# Tuning a nanobody against an ArnR1-like winged helix protein

The target is an ArnR1-like winged helix-turn-helix domain-containing protein from a Candidatus Aenigmatarchaeota archaeon.

Target sequence: MSRIPKESIYILRKLYTWNRIGNKYINVHYVFRAFPKRLRNKKLFKEWVNELVKLELVLLHKNGECISLNKHKLGEIESLIYS

Starting nanobody, numbered sequentially rather than by an antibody scheme: QVQLVESGGGLVQAGGSLRLSCAVSGRVDNIYRMGWFRQAPGKEREFVATINWSDGSTLYADSVKGRFTISRDTAKNMVFLQMNSLKIEDTALYYCAVILVFFDDDYDSVVAYTYWGQGTQVTVSS

Modelled complex:
């Protein structure tokens, strides 16, 4: 399993806690605003989201404005969140 | 998944022209922007040009303004870079890249781009 940054796990945890799975998407900006102030760096956040999309853990909706968890990867997502 | 394939690179004399092409395939229904970057030996990858997929608006690096033109064909999922008045300094590996995630306006940054091609070499001789 590839190692991902701990900050990317915050994205997964937020989406998971908010039940944003499959078709239940949320605007990317709302996820950004939910981060602790020390982690609110737009450049790093974009990098983290792009990696989660490339790993197919996160799905894009509404022409890239919204994201959700990939329901077919929930096992891997839960392993990352709860480890 | 998105695949990007560049073509059109080659050897050209200074003052000449080349046209680069990039074909985008796979899950292409979420393209926000396409861009071109380049990397010369021993240097970092640098921004060249970017185009908004829906409205066609463009942004260029100062070093290529007036010489290079980015364009797109949304029906064929292709982006192009017309390079005129080429200089020796334009010698580099040219990469096509795509932004899928619409978040902010920092389009000249490498980290904004989700997928990248393998690159096509452009070599400008005197």

Nothing here is measured at the bench: all structures and effects on binding are computed.

## The CDR loops

Trial 1. What does L100P/F103M/D106V do in the nanobody's CDR3? The starting design has no reliable placement on the target, so what the old residues touch is unknown.

Prediction: The computed effect is negative, and the placement stays uncertain. Proline restricts the backbone and methionine gives up an aromatic ring, but no single mutation can be blamed.

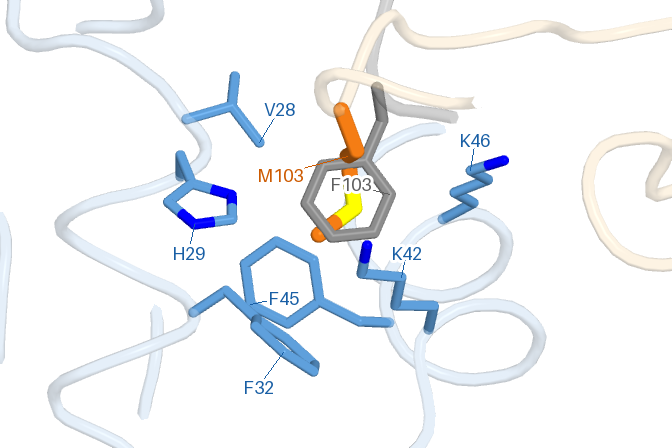
F103M near target V28, H29, F32, K42, F45 and K46, with the old side chain gray, the new one orange and target residues blue. Dashes in these pictures mark polar contacts in a single prediction; the description keeps to bonds found in a majority of the models.

Trial 2. What about L100V alone, which shortens a CDR3 side chain while keeping it hydrophobic?

Prediction: Modelled affinity falls relative to the start. Neither design settles on the target, so contacts offer no explanation.

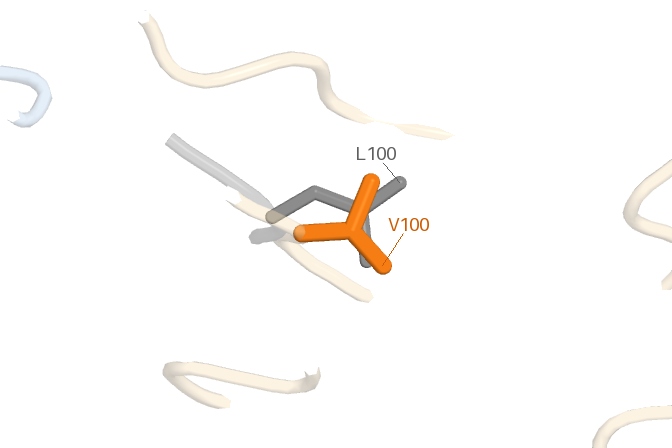
L100V, with the old binder laid onto the new pose and no target residue near enough to draw.

Trial 3. How does F103D/D106Y/V111Y fare, moving an acid earlier in CDR3 and adding tyrosines further along?

Prediction: It gives a predicted loss, again without a trustworthy binding mode.

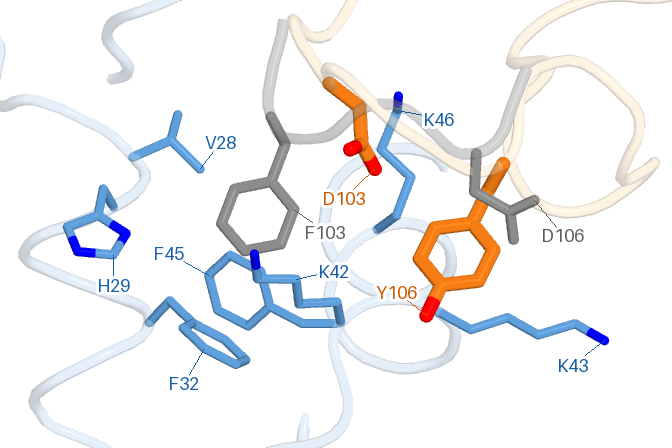
F103D and D106Y with target V28, H29, F32, K42, K43, F45 and K46.

Trial 4. And N30S/F103D/D106W, which pairs the same acid with a tryptophan and a smaller CDR1 residue?

Prediction: Predicted affinity drops, and the complex remains ill defined. Every variant replacing binder F103 has lost ground, which may mean its ring matters, though each carries other mutations.

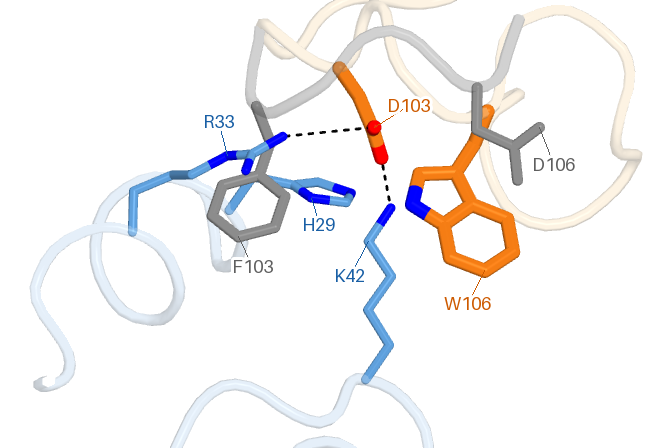
F103D and D106W near target H29, R33 and K42, with the old binder overlaid on the new pose.

Trial 5. What follows from N30T/V101S/T114Q, which exchanges polar residues in CDR1 and CDR3 and makes position 101 polar too?

Prediction: The predicted effect is negative. There are no dependable contacts to say why.

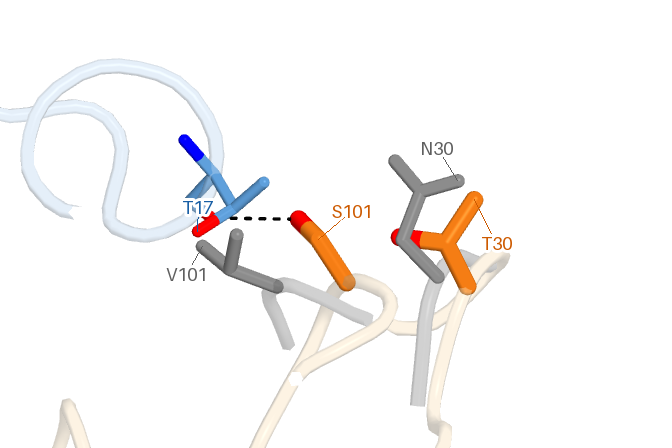
V101S and N30T with target T17, the old binder superposed on the new pose.

Trial 6. How does the design respond when D29M/D104A/Y115V replaces acids in CDR1 and CDR3, along with a CDR3 tyrosine, by nonpolar residues?

Prediction: The result is a predicted loss, with the nanobody's position unresolved. Removing acids might be unhelpful against so lysine-rich a target.

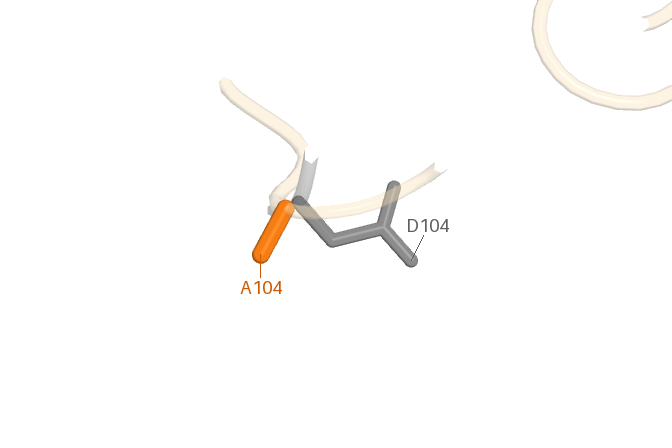
D104A, with the old binder fitted onto the new pose and no target residue within drawing range.

Trial 7. What happens with F102S/D104Q/S109P, which removes a ring and a charge from CDR3 and stiffens its backbone?

Prediction: Computed affinity falls, with no clear docking to interpret. The starting design is still the current lead.

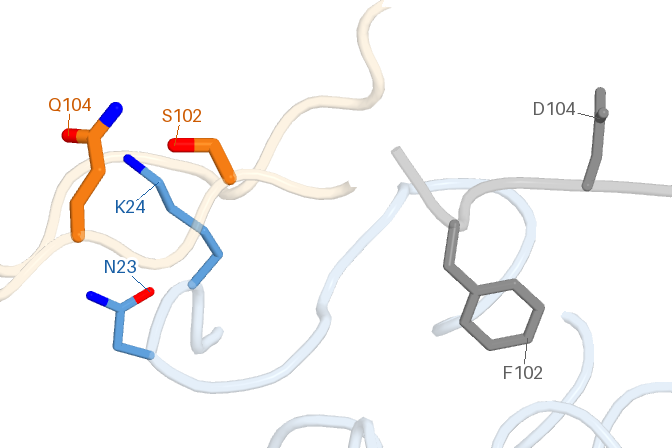
F102S and D104Q near target K24 and N23, with the old binder laid onto the new pose.

Trial 8. What does V101L do, lengthening a hydrophobic CDR3 side chain by one carbon?

Prediction: Predicted affinity rises sharply, and this variant becomes the current lead. The nanobody now takes a defined position, with its L101 against target V28, V49 and K46. Leucine probably reaches a nonpolar patch, formed by the valines and the lysine's hydrocarbon stem, that valine is too short to fill.

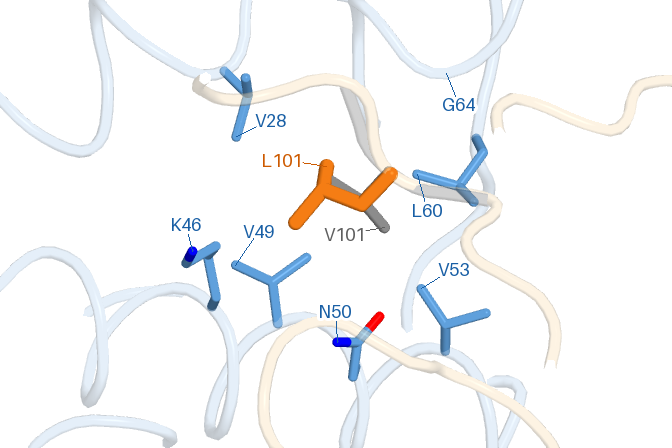
V101L among target V28, K46, V49, N50, V53, L60 and G64.

Trial 9. Binder S109, in CDR3, only grazes target K43. What comes of adding a methyl group with S109T?

Prediction: A large predicted loss follows, and the binding mode becomes uncertain, so serine stays. That faint contact does not explain the size of the effect. Threonine's branching next to the backbone may disturb the loop's shape.

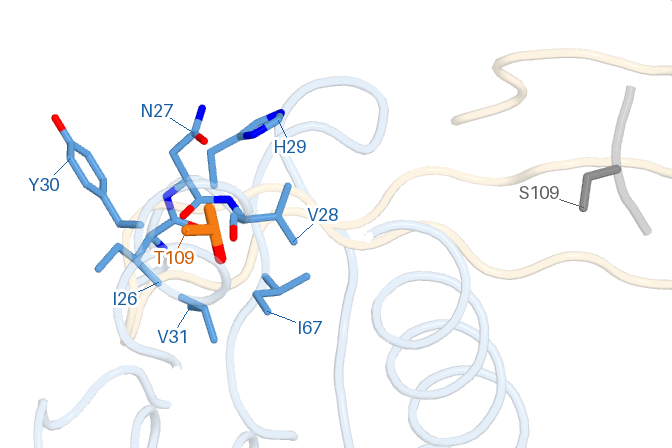
S109T, with the variant laid onto the earlier design's pose, near target I26 through V31 and I67.

## CDR3 and the target's helical face

Trial 10. Binder A112 makes a backbone hydrogen bond to target N50. What does giving it a hydroxyl through A112S do?

Prediction: The predicted effect is positive, and A112S joins V101L in the current lead. S112 hydrogen-bonds to target K46 in place of the N50 contact. A small polar side chain plausibly suits the neighboring lysine better than a methyl group does.

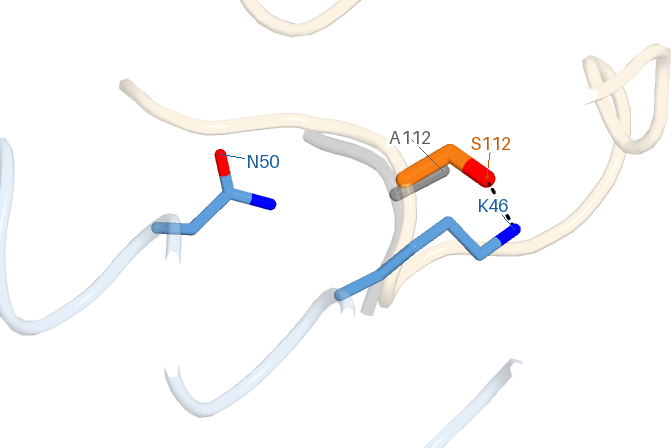
A112S beside target K46 and N50.

Trial 11. How does Y32L/S109D/V111S compare? Beforehand, Y32 in CDR1 has no lasting target contact and S109 brushes target K43. Binder V111 rests against target K43 and E47, with a backbone hydrogen bond to N50.

Prediction: This is a predicted gain, and all three mutations enter the current lead. L32 meets target N63, while D109 lies against target K43 and forms a salt bridge with it. S111 keeps valine's contacts and also touches and hydrogen-bonds to target K46, although binder D106 loses its salt bridge to that lysine. Better polar pairing with the lysines is a likely reason, but the mutations' contributions cannot be separated.

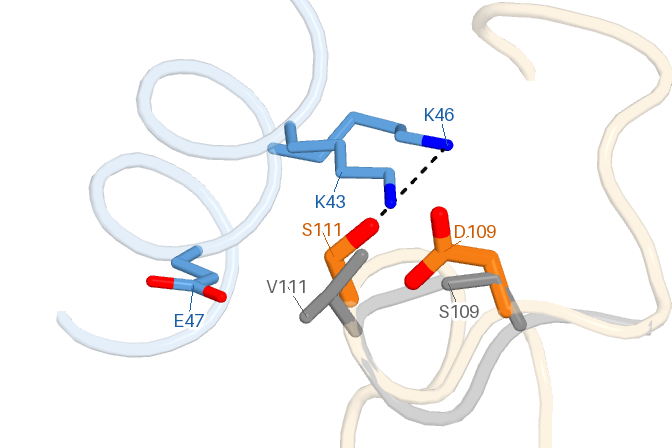
V111S and S109D with target K43, K46 and E47.

Trial 12. Binder D108 sits in CDR3 without consistently touching the target. What if D108G removes its side chain?

Prediction: Modelled affinity is essentially unchanged, and the current lead keeps D108. Glycine finds no steady partner either. The salt bridge from binder D109 to target K43 disappears, suggesting that this bridge is not decisive alone.

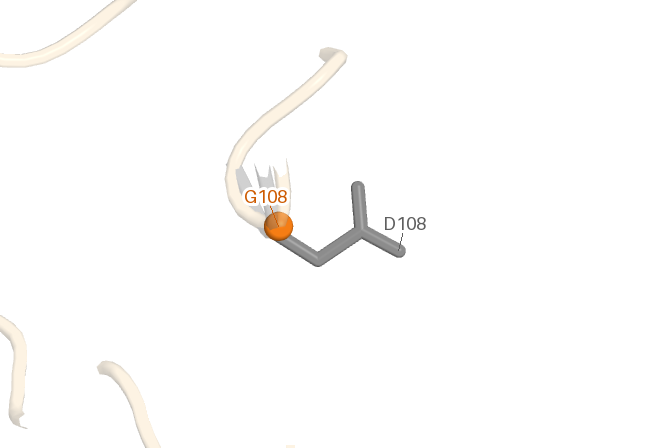
D108G, with no target residue close enough to show.

Trial 13. What is the effect of S112D/T114S/Y115T, toward the end of CDR3? Binder S112 hydrogen-bonds to target K46, T114 hydrogen-bonds to target N50 and sits against N50 and V53, and Y115 leans on target K54.

Prediction: Predicted affinity falls steeply, and the current lead stands. D112 gains a salt bridge to target K46, but S114 keeps only the hydrogen bond and T115 has no stable contact. Elsewhere, binder L101 slips off target V28, D109 no longer nestles against target K43, and S111 loses its hydrogen bond to target K46. The lost close fit probably outweighs the new charge pair.

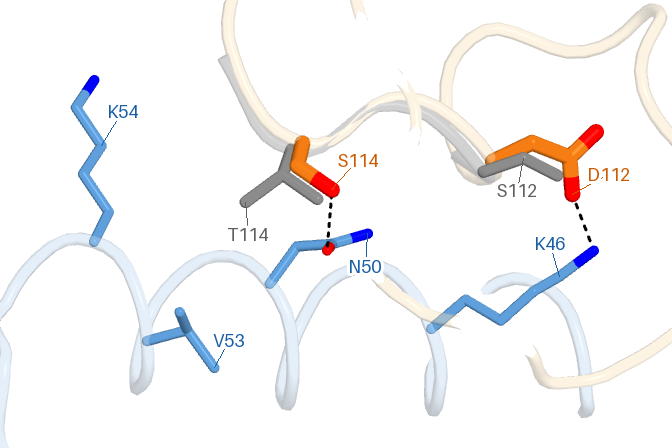
T114S and S112D with target K46, N50, V53 and K54.

## Both flanks of CDR3

Trial 14. Binder L101 lies against target V28, K46 and V49. What happens when L101D puts an acid beside that lysine?

Prediction: The predicted effect is strongly negative, and the nanobody loses its defined placement, so leucine stays. Burying a charge beside the valines likely costs more than any attraction to the lysine returns.

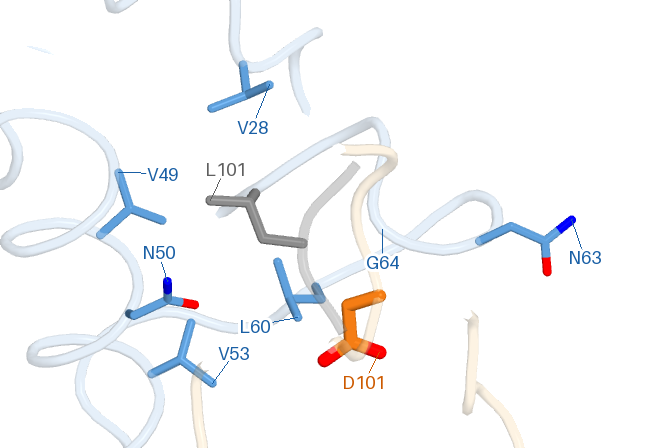
L101D, with the variant overlaid on the earlier design's pose, near target V28, V49, N50, V53, L60, N63 and G64.

Trial 15. Binder L100 makes only glancing contact with target L60 and G64. How does L100V behave in the current lead?

Prediction: The computed effect is about neutral, and the mutation is not kept. V100 settles against target L60, and binder N30 now meets target N63, so added contact need not bring a predicted gain. The same mutation is unfavorable in trial 2, showing that its effect depends on the surrounding design.

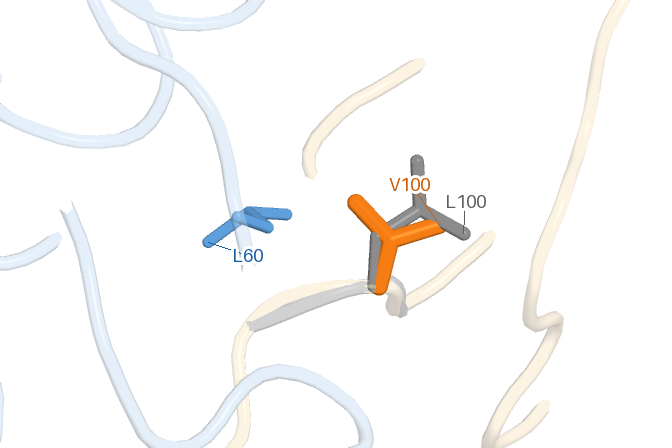
L100V next to target L60.

Trial 16. What about F102G/D108G/T114V? Binder F102 lies along target G64 and E65 and shares a main-chain hydrogen bond with G64. D108 has no regular partner, and T114 touches target N50 and V53, hydrogen-bonding to N50.

Prediction: The predicted loss is large, no reliable complex emerges, and the variant is dropped. Since D108G alone is neutral, suspicion falls on the other mutations or the combination. Glycine at 102 may loosen the loop, and valine at 114 lacks threonine's hydroxyl.

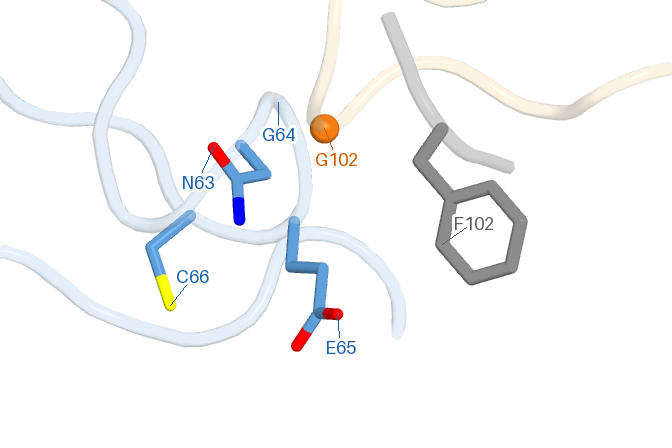
F102G, with the variant superposed on the earlier design's pose, near target N63, G64, E65 and C66.

Trial 17. What does L101V/S111V/S112A do by restoring starting residues? Binder L101 contacts target V28, K46 and V49, and both serines hydrogen-bond to K46. S111 also rests on target K43, K46 and E47, with a backbone hydrogen bond to N50.

Prediction: Computed affinity drops far below that of the current lead, which is retained, and the placement becomes unclear. Shortening residue 101 is a likely cause given trial 8, though losing the hydroxyls may contribute.

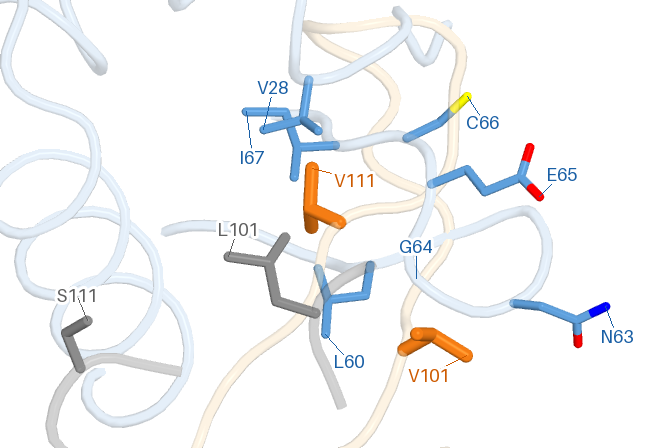
S111V and L101V, with the variant laid onto the earlier design's pose, near target V28, L60 and N63 through I67.

Trial 18. Binder S112 offers target K46 a hydrogen bond. What if S112W offers it a broad aromatic surface instead?

Prediction: A large predicted loss results, so serine remains. W112 does lie against K46, but without the hydrogen bond. Binder S111 also loses its hydrogen bond to that lysine, and D104 its close packing there. The bulky ring probably crowds its neighbors out of position.

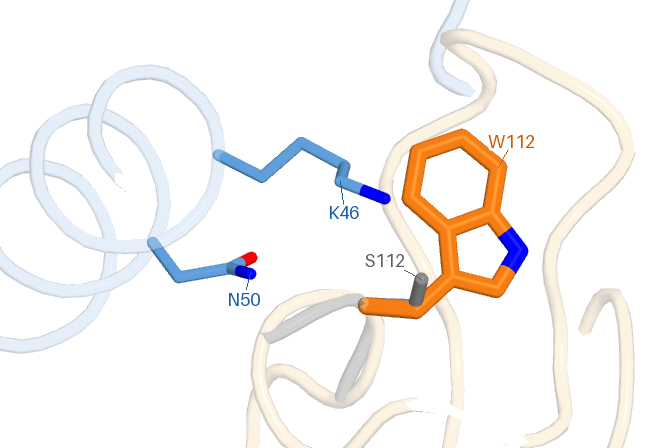
S112W beside target K46 and N50.

## The whole interface

The best design carries Y32L/V101L/S109D/V111S/A112S. It shows a large predicted gain over the start and has a confidently modelled interface.

Final sequence: QVQLVESGGGLVQAGGSLRLSCAVSGRVDNILRMGWFRQAPGKEREFVATINWSDGSTLYADSVKGRFTISRDTAKNMVFLQMNSLKIEDTALYYCAVILLFFDDDYDDVSSYTYWGQGTQVTVSS

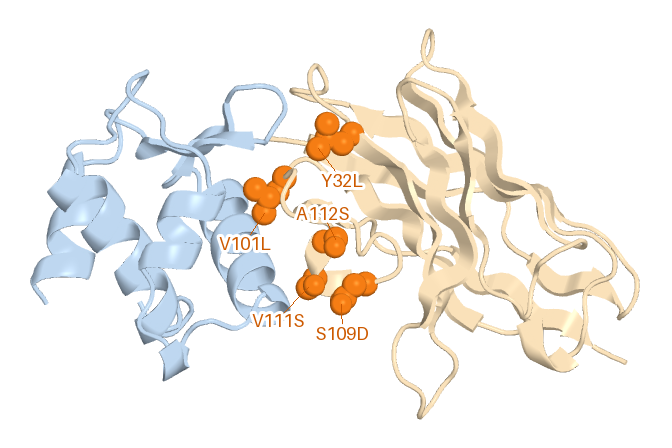
The final complex, with the target pale blue, the binder pale orange and side chains that differ from the start as orange spheres.

The predictions favor a binder whose CDR3 combines a hydrophobic anchor with polar partners for the target's lysines. The clearest preference is leucine at binder position 101, against target V28, K46 and V49. Beside it, F102 pairs backbones with target G64. F103 sits among target V28, H29, F32, K42, F45 and K46, with a backbone hydrogen bond to H29. Both rings look worth keeping, though neither is mutated alone.

Around target K43 and K46, the favored side chains are acidic or small and polar. Binder D109 and D104 form the respective salt bridges, while S111 and S112 hydrogen-bond to K46. Of these, only serine at 112 has its predicted benefit isolated. Binder T114 supplies both hydrogen bonding and packing near target N50 and V53, Y115 reaches target K54, and L32 in CDR1 meets target N63.

The predictions argue against a shorter or acidic residue at binder position 101, threonine at 109, bulk at 112, and combinations that strip the rings from 102, 103 or 115. Positions 100 and 108 appear more tolerant in the final design, accepting valine and glycine respectively with little change in predicted affinity.